Mutating a minibinder against an M24 family metallopeptidase

The target is an M24 family metallopeptidase from Streptomyces gardneri.

Target sequence: MGAPDRMDERLRTLSLVEAQRRAEALFAQADEENPADRIIGDDDIAFAGFGPVFDAYEVDFSRTFVLGDDPAKRRLRGDLAAVFAAGRHAFRADPDITGRQLYAEVERRASDAGWALGGRHAGHLVGVDPHETCDGAVAESYITPDNERPLRRVDRAGWRCRWILEIRLTDEKRGFGGLYEQLIDLT

Starting binder sequence: MKFKLWVGLFNKDDGKIYEFFYDEDNGEPELTIDPSSSSPSPKSEKKEKKLLKLFLFLYKKFKKL

In silico complex, binder last:
Amino acid sequence: MGAPDRMDERLRTLSLVEAQRRAEALFAQADEENPADRIIGDDDIAFAGFGPVFDAYEVDFSRTFVLGDDPAKRRLRGDLAAVFAAGRHAFRADPDITGRQLYAEVERRASDAGWALGGRHAGHLVGVDPHETCDGAVAESYITPDNERPLRRVDRAGWRCRWILEIRLTDEKRGFGGLYEQLIDLT
Amino acid sequence: MKFKLWVGLFNKDDGKIYEFFYDEDNGEPELTIDPSSSSPSPKSEKKEKKLLKLFLFLYKKFKKL
């Protein structure tokens, strides 16, 4: 299979944009109808995710819903978005940012807000199943302290690497957490 | 367009994630609940029912799009 050309990359970007738009529309409708209070009700915290697949490309999108009025859980939901935004800013501000560097930034922001950064990574390469290990490239496919490669690189097949940023925050003392996940950037 | 859809929560009592998961590659929607290995407790069953309702709400919304 030949390396992608400029048109191939453009078509992939359009597919990822459409997948992202579909996820955003679904969650905007869910927010507007506010089903969490009506359906779940208790003082709890839940997450939902949507992974549209165009051709071979899956885009993961997750949001957290707070049930009831626990102030710590509400703060965690807001801080999920804030830490994600900080990670996106760091990614955009440094074209050579590595997985290690981006992980350190979002971990620092989570800690500054009073949360633990959950999980072993803060995101993954588009097309990588987070539940399966890739042969020989596991660290390089994730946003982790072990990934010293620039995220804006070309993979072995010649494709530009595209990334899901995945923020998990936990309150270790009370044992609750949330998830905020989507494409970090398409440029 | 194919899609996956999931809804879950962090259960502090047993440290597990309770999740409904749908993957269109499996054909008809399949709901996977991963409760503890024993019979569900009343608290666990209530949370599972709530998650299922939220899942069905989102699933119906997406199918209309």

Every structure and outcome described here is a computed prediction, and none is a laboratory measurement.

Q: Trial 1 takes the starting binder as the parent sequence. What do K53Y and K61G do in its helix?

A: Predicted affinity holds about level, and the parent sequence stays. Tyrosine rests against target I39 as lysine did, while glycine gives up the salt bridge to target E33. That bridge seems dispensable, unless the tyrosine compensates.

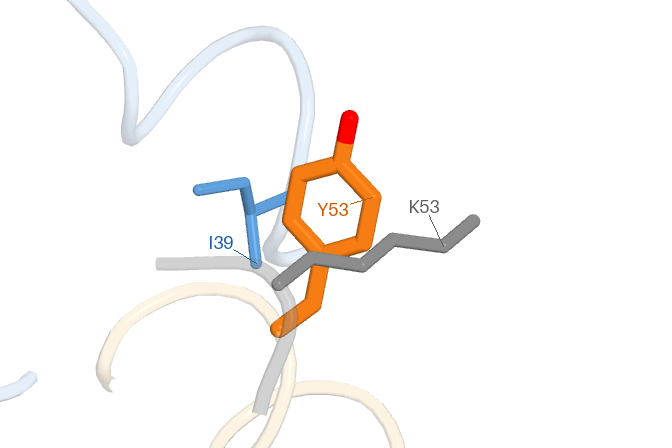
K53Y beside target I39, with the old side chain gray, the new one orange and the target blue. Only one of the repeated predictions is pictured each time, with dashes for its possible hydrogen bonds; some don't hold up in repeat predictions, and the text doesn't count them.

Q: Trial 2 combines K4Y and W6R in the binder's first strand with L65E at its tail. What happens?

A: There is little change in predicted affinity, and none is kept. Y4 trades a salt bridge with target E58 for wider packing and a hydrogen bond to target D60. R6 abandons tryptophan's broad footprint and reaches target H131. The backbone hydrogen bonds to target G51 and G49 survive, which may explain the tolerance.

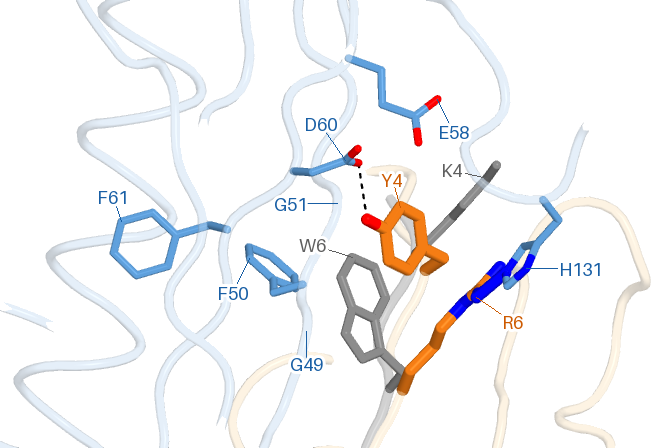
W6R and K4Y near target G49, G51, E58, D60 and H131.

Q: How does trial 3 fare, with L9S in the first strand and F57W in the helix?

A: Predicted affinity is about the same, so the parent sequence stands. Serine adds a hydrogen bond to the backbone of target I45, and tryptophan extends to target Q29, but binder I17 leaves target F47. The new contacts bring no net benefit.

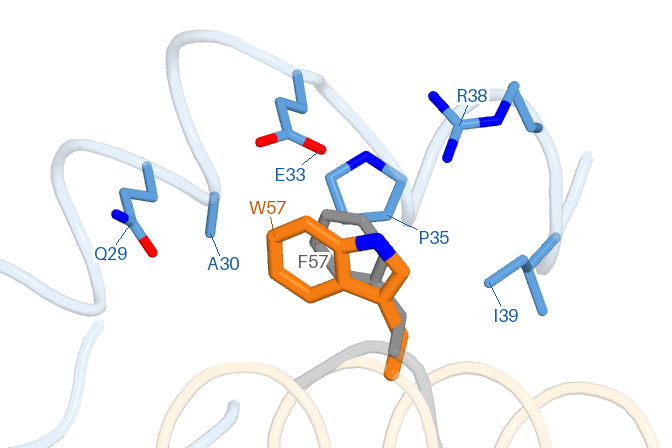
F57W near target Q29, A30, E33 and P35.

Q: What comes of trial 4, with L5Y and G8S in the first strand and L51M in the helix?

A: Predicted affinity decreases, and the mutations are dropped. In the parent sequence, L5 touches target F50, G8 pairs with the backbone of target F47, and L51 makes no consistent target contact. The mutant cannot be placed reliably, so its contacts offer no explanation.

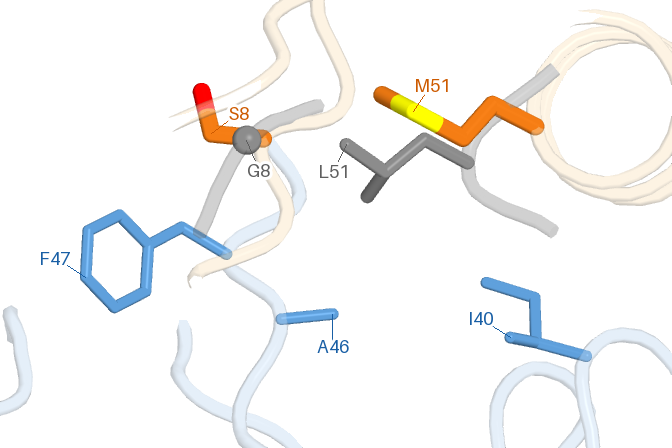
G8S and L51M with target I40, A46 and F47.

Q: Trial 5 pairs F10W in the first strand with K53E in the helix. What is the result?

A: Predicted affinity increases, and both mutations enter the parent sequence. Tryptophan keeps phenylalanine's contacts with target F47 and G177, spreads onto I45, F176 and G178, and forms a backbone hydrogen bond with I45. The larger ring plausibly fills this site better, although E53, still against target I39, may also contribute.

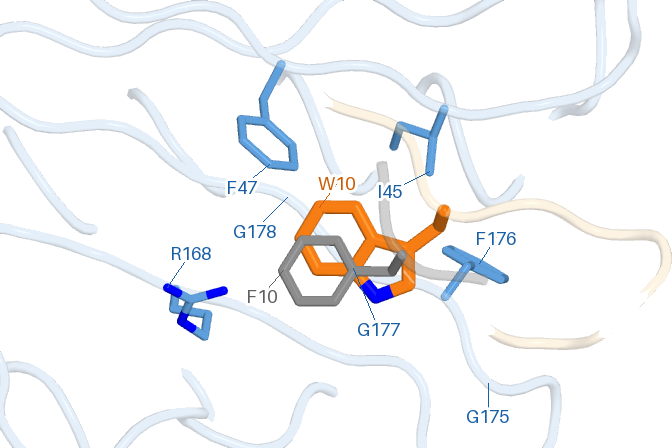
F10W among target I45, F47, F176, G177 and G178.

Q: What about trial 6, with G8A in the first strand, K47R in the helix and L65E at the tail?

A: Predicted affinity decreases sharply, and all are discarded. Alanine adds a methyl group against target F47, arginine keeps the salt bridge to target D44 but loses D42, and glutamate leaves target A25. Binder W10 and K12 also lose contacts along target D43 to I45. Since L65E is tolerated in trial 2, the other mutations are likelier causes.

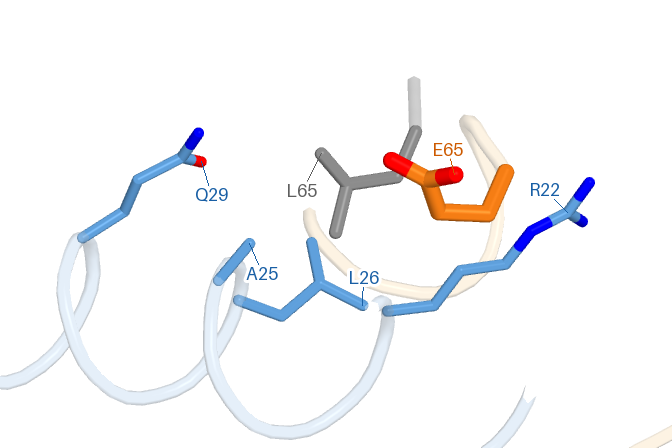
L65E near target R22, A25, L26 and Q29.

Q: What does the helix mutation E53M do alone in trial 7?

A: It decreases predicted affinity, so E53 stays. Methionine, though more hydrophobic, does not maintain glutamate's contact with target I39, and binder W10 loses its hold on target I45. Glutamate may therefore help seat the binder as a whole.

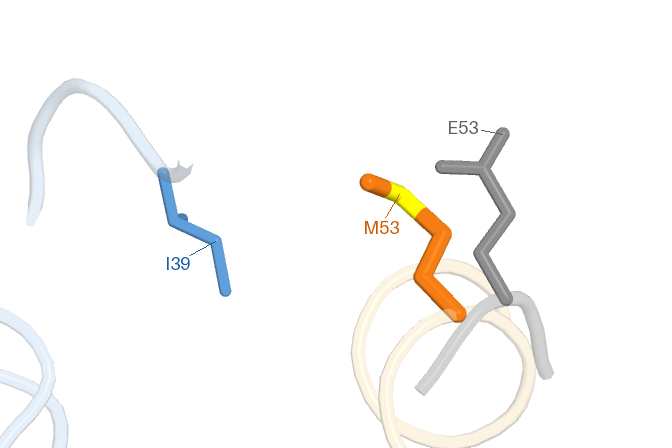
E53M beside target I39.

Q: Trial 8 introduces L9F in the first strand, K12F in the following loop and E53F in the helix. How does it fare?

A: Predicted affinity decreases, and the parent sequence is retained. F9 only grazes target A46, where leucine packed, while F53 still meets target I39. F12 leaves target D43 and D44 for T170, G175 and F176, and binder W10 loses target I45 and F176. The mutations appear to unsettle this end of the strand.

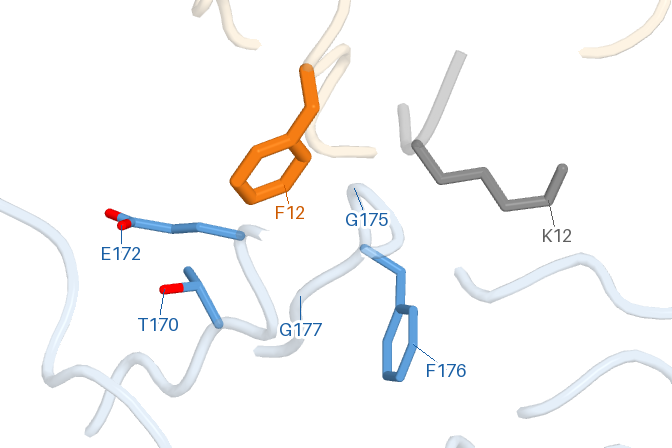
K12F near target T170, G175 and F176, with the old binder laid onto the new pose.

Q: What follows from F3M and L5K in the first strand plus E19L in the second, in trial 9?

A: A large decrease in predicted affinity follows, and nothing is kept. Beforehand, binder F3 and L5 lie against target F50, and binder E19 against target F47. No dependable binding arrangement emerges for the mutant, so disrupted hydrophobic packing around F50 is only a possible cause.

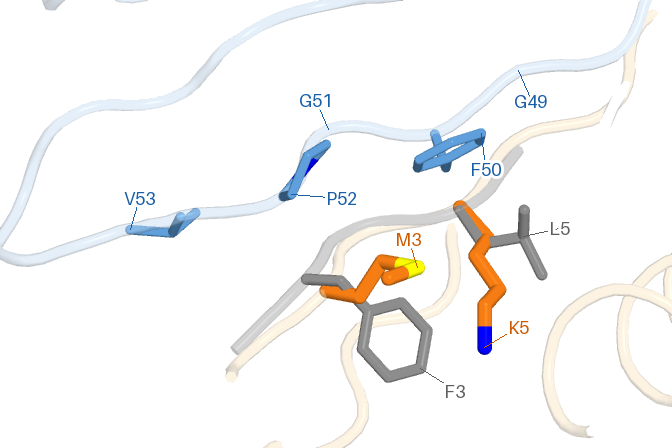
F3M and L5K along target G49 to V53.

Q: Trial 10 changes the second strand through E19V alone. Does it matter?

A: Predicted affinity is essentially unchanged, and E19 remains. Valine contacts target F47 as glutamate does, suggesting that this contact needs no negative charge.

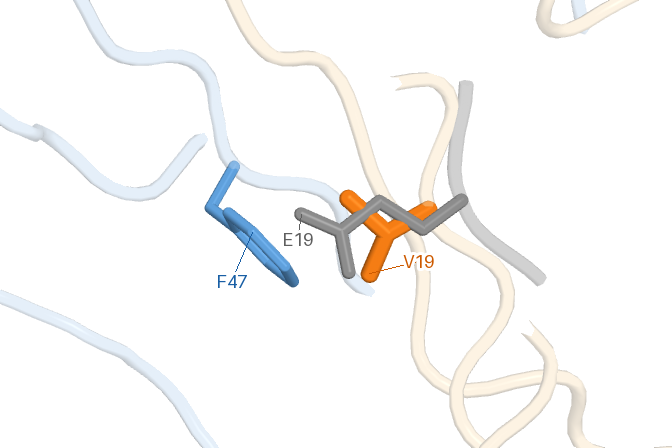
E19V beside target F47.

Q: In trial 11, what do F3E in the first strand and K61G in the helix do?

A: They decrease predicted affinity and are set aside. E3 still touches target F50 and gains a salt bridge to target R22, while G61 loses the bridge to target E33. Because K61G is tolerated in trial 1, losing the aromatic ring beside F50 is the more probable cost.

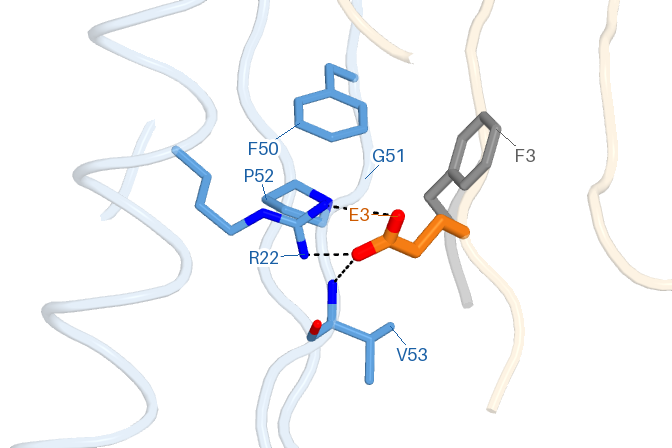
F3E near target R22, F50, P52 and V53.

Q: How does the helix mutation F57L turn out in trial 12?

A: Predicted affinity decreases, so F57 is retained. Phenylalanine spans target P35 and I39, whereas leucine reaches only P35. Together with the tolerance of tryptophan in trial 3, this suggests a preference for a large aromatic side chain.

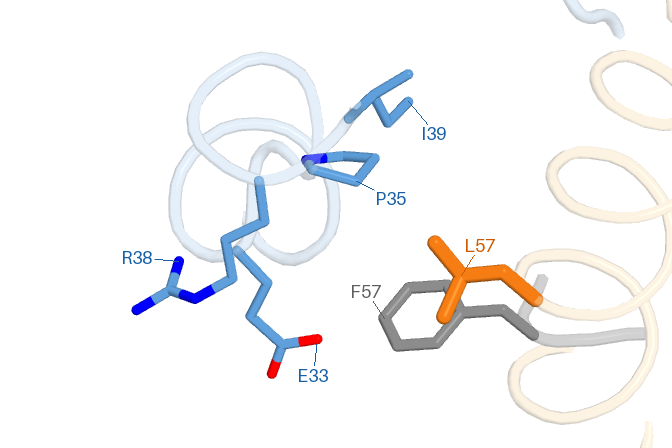
F57L near target E33, P35, R38 and I39.

Q: Trial 13 makes L54Y, also in the helix. What is its effect?

A: Predicted affinity increases, and Y54 joins the parent sequence. Leucine touches target P35 and A36, while tyrosine lies across A36, I39 and I40. Its broad ring probably covers this hydrophobic helix surface better. Nearby, binder F57 shifts from target P35 toward A30 and N34.

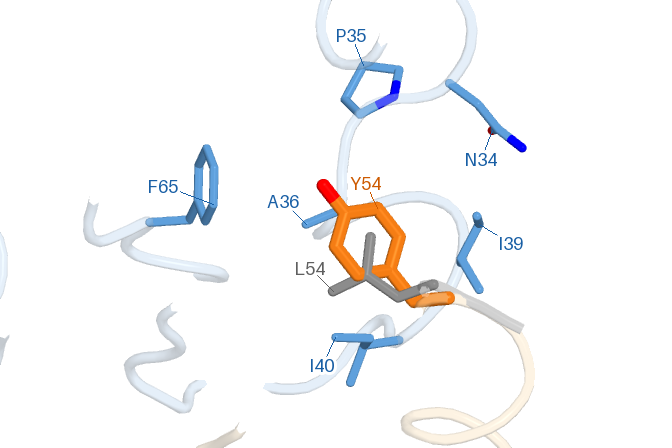
L54Y among target P35, A36, I39 and I40.

Q: What happens in trial 14, with K12H in the loop and K47H and F62V in the helix?

A: Predicted affinity decreases steeply, and the set is rejected. H12 loses lysine's packing against target D43 and its backbone hydrogen bond to D44. H47 replaces a salt bridge to D44 with a hydrogen bond, and V62 loses target F27. Histidine is mostly uncharged, so it may suit this acidic target loop poorly.

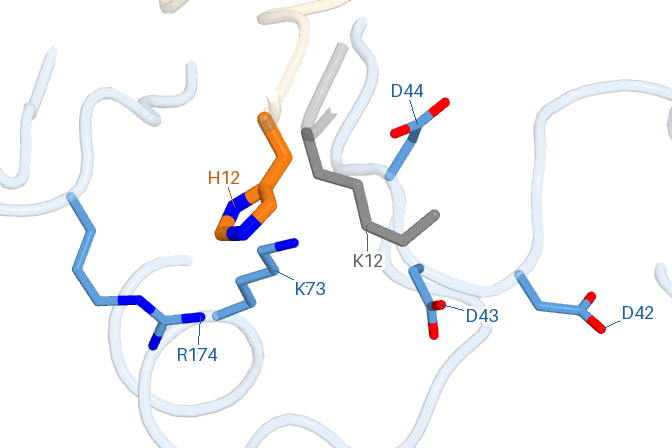
K12H near target D42, D43, D44, K73 and R174.

Q: And trial 15, with W10V in the first strand and K47W in the helix?

A: The decrease in predicted affinity is large, and neither is kept. The small valine retains target F176 and G177 but loses I45, F47 and G178. W47 forfeits the salt bridge to target D44 and finds no stable partner. Either loss could be responsible.

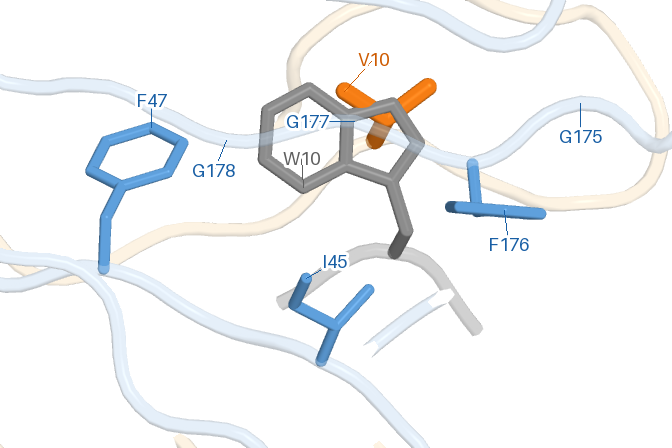
W10V with target I45, F47, F176, G177 and G178.

Q: Trial 16 places Y54R and F62M in the helix. How does the binder respond?

A: Its predicted affinity decreases greatly, leaving the parent sequence in place. Arginine moves from target A36, I39 and I40 to F65, and methionine loses target F27. Binder W10 and K12 shed contacts too. A charged side chain seems ill suited to the patch tyrosine covers, though its effect is not isolated.

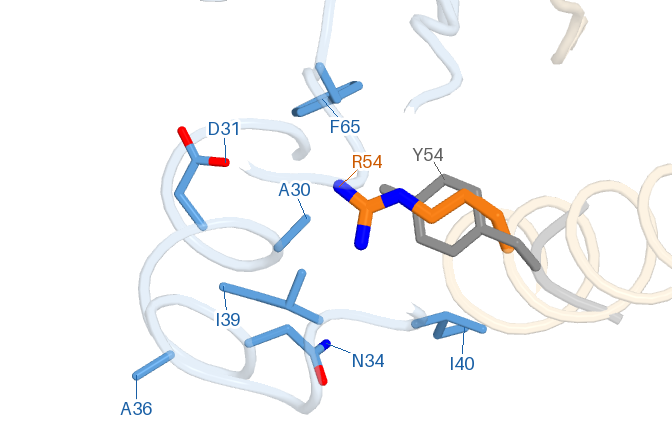
Y54R near target A36, I39, I40 and F65.

Q: What does trial 17 yield, with K2E near the binder's N-terminus and L58M and F62V in the helix?

A: Predicted affinity increases, and all three are carried forward. E2 preserves the backbone pairing with target V53. M58 settles against target L26, where leucine only brushed the surface, and V62 keeps target L26 and F50 while losing F27. Methionine may complement the smaller valine, but no single mutation can be credited. The result also points to the histidines as the likelier problem in trial 14.

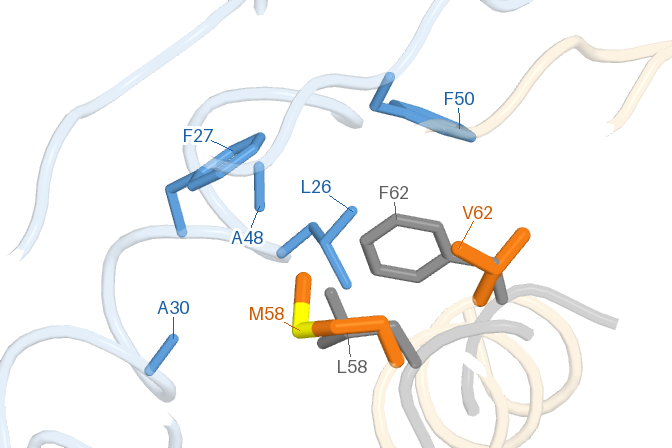
F62V and L58M near target L26, F27, A30 and F50.

Q: What does L65F do at the binder's tail in trial 18?

A: It decreases predicted affinity, so L65 stays. Phenylalanine keeps target A25 and L26 but exchanges F50 for R22. Binder M1 loses target R22, and binder M58 and K61 lose interactions with target L26, suggesting that the ring displaces its neighbors.

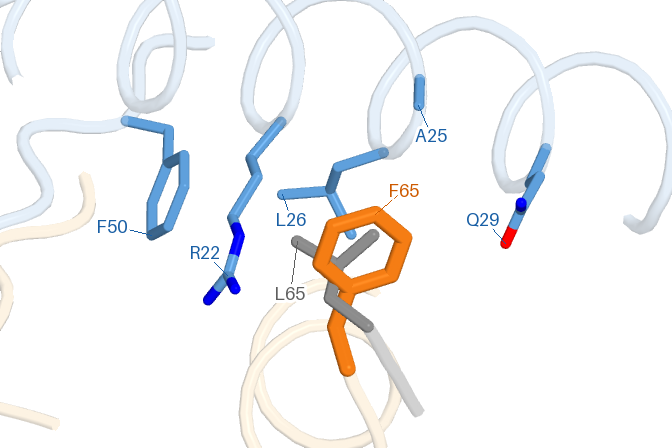
L65F near target R22, A25, L26 and F50.

The best design comes from trial 17 and carries K2E, F10W, K53E, L54Y, L58M and F62V. Its predicted affinity is far higher than the starting binder's, and its interface is modelled with confidence.

Final binder sequence: MEFKLWVGLWNKDDGKIYEFFYDEDNGEPELTIDPSSSSPSPKSEKKEKKLLEYFLFMYKKVKKL

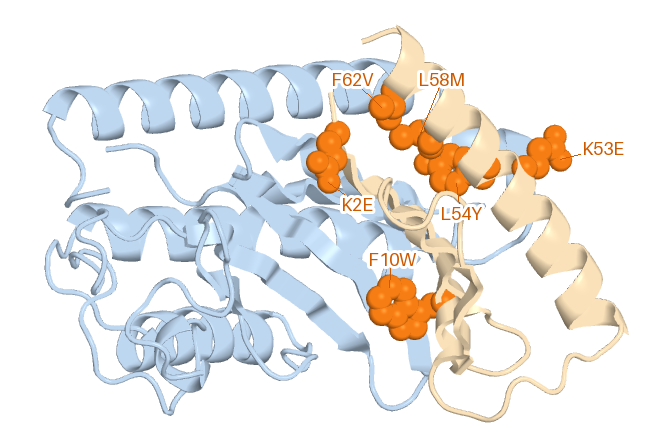
The final complex, with the target pale blue, the binder pale orange and side chains that differ from the start as orange spheres.

Against this target, the predictions favor a binder strand whose backbone pairs with the target's I45 to V53 stretch, through binder positions 2, 4, 6, 8 and 10. Along it, they favor phenylalanine at 3 beside target F50 and tryptophan at 10 between target I45, F47 and F176 to G178. Glycine is the safer choice at 8, although it is never varied alone. Side chains at 2, 4, 6 and 19 appear more flexible.

On the binder helix, the clearest preferences are glutamate at 53, tyrosine at 54 and an aromatic ring at 57, facing target P35 to I40. Moderately sized hydrophobic residues at 58, 62 and 65 suit the surface around target L26 and F50. Lysines at 12 and 47 appear to suit the target's acidic D42 to D44 loop, on the evidence of combined mutations. The predictions argue against replacing those lysines, shrinking the rings at 10 or 57, putting charge at 3 or 54, or adding a bulky ring at 65.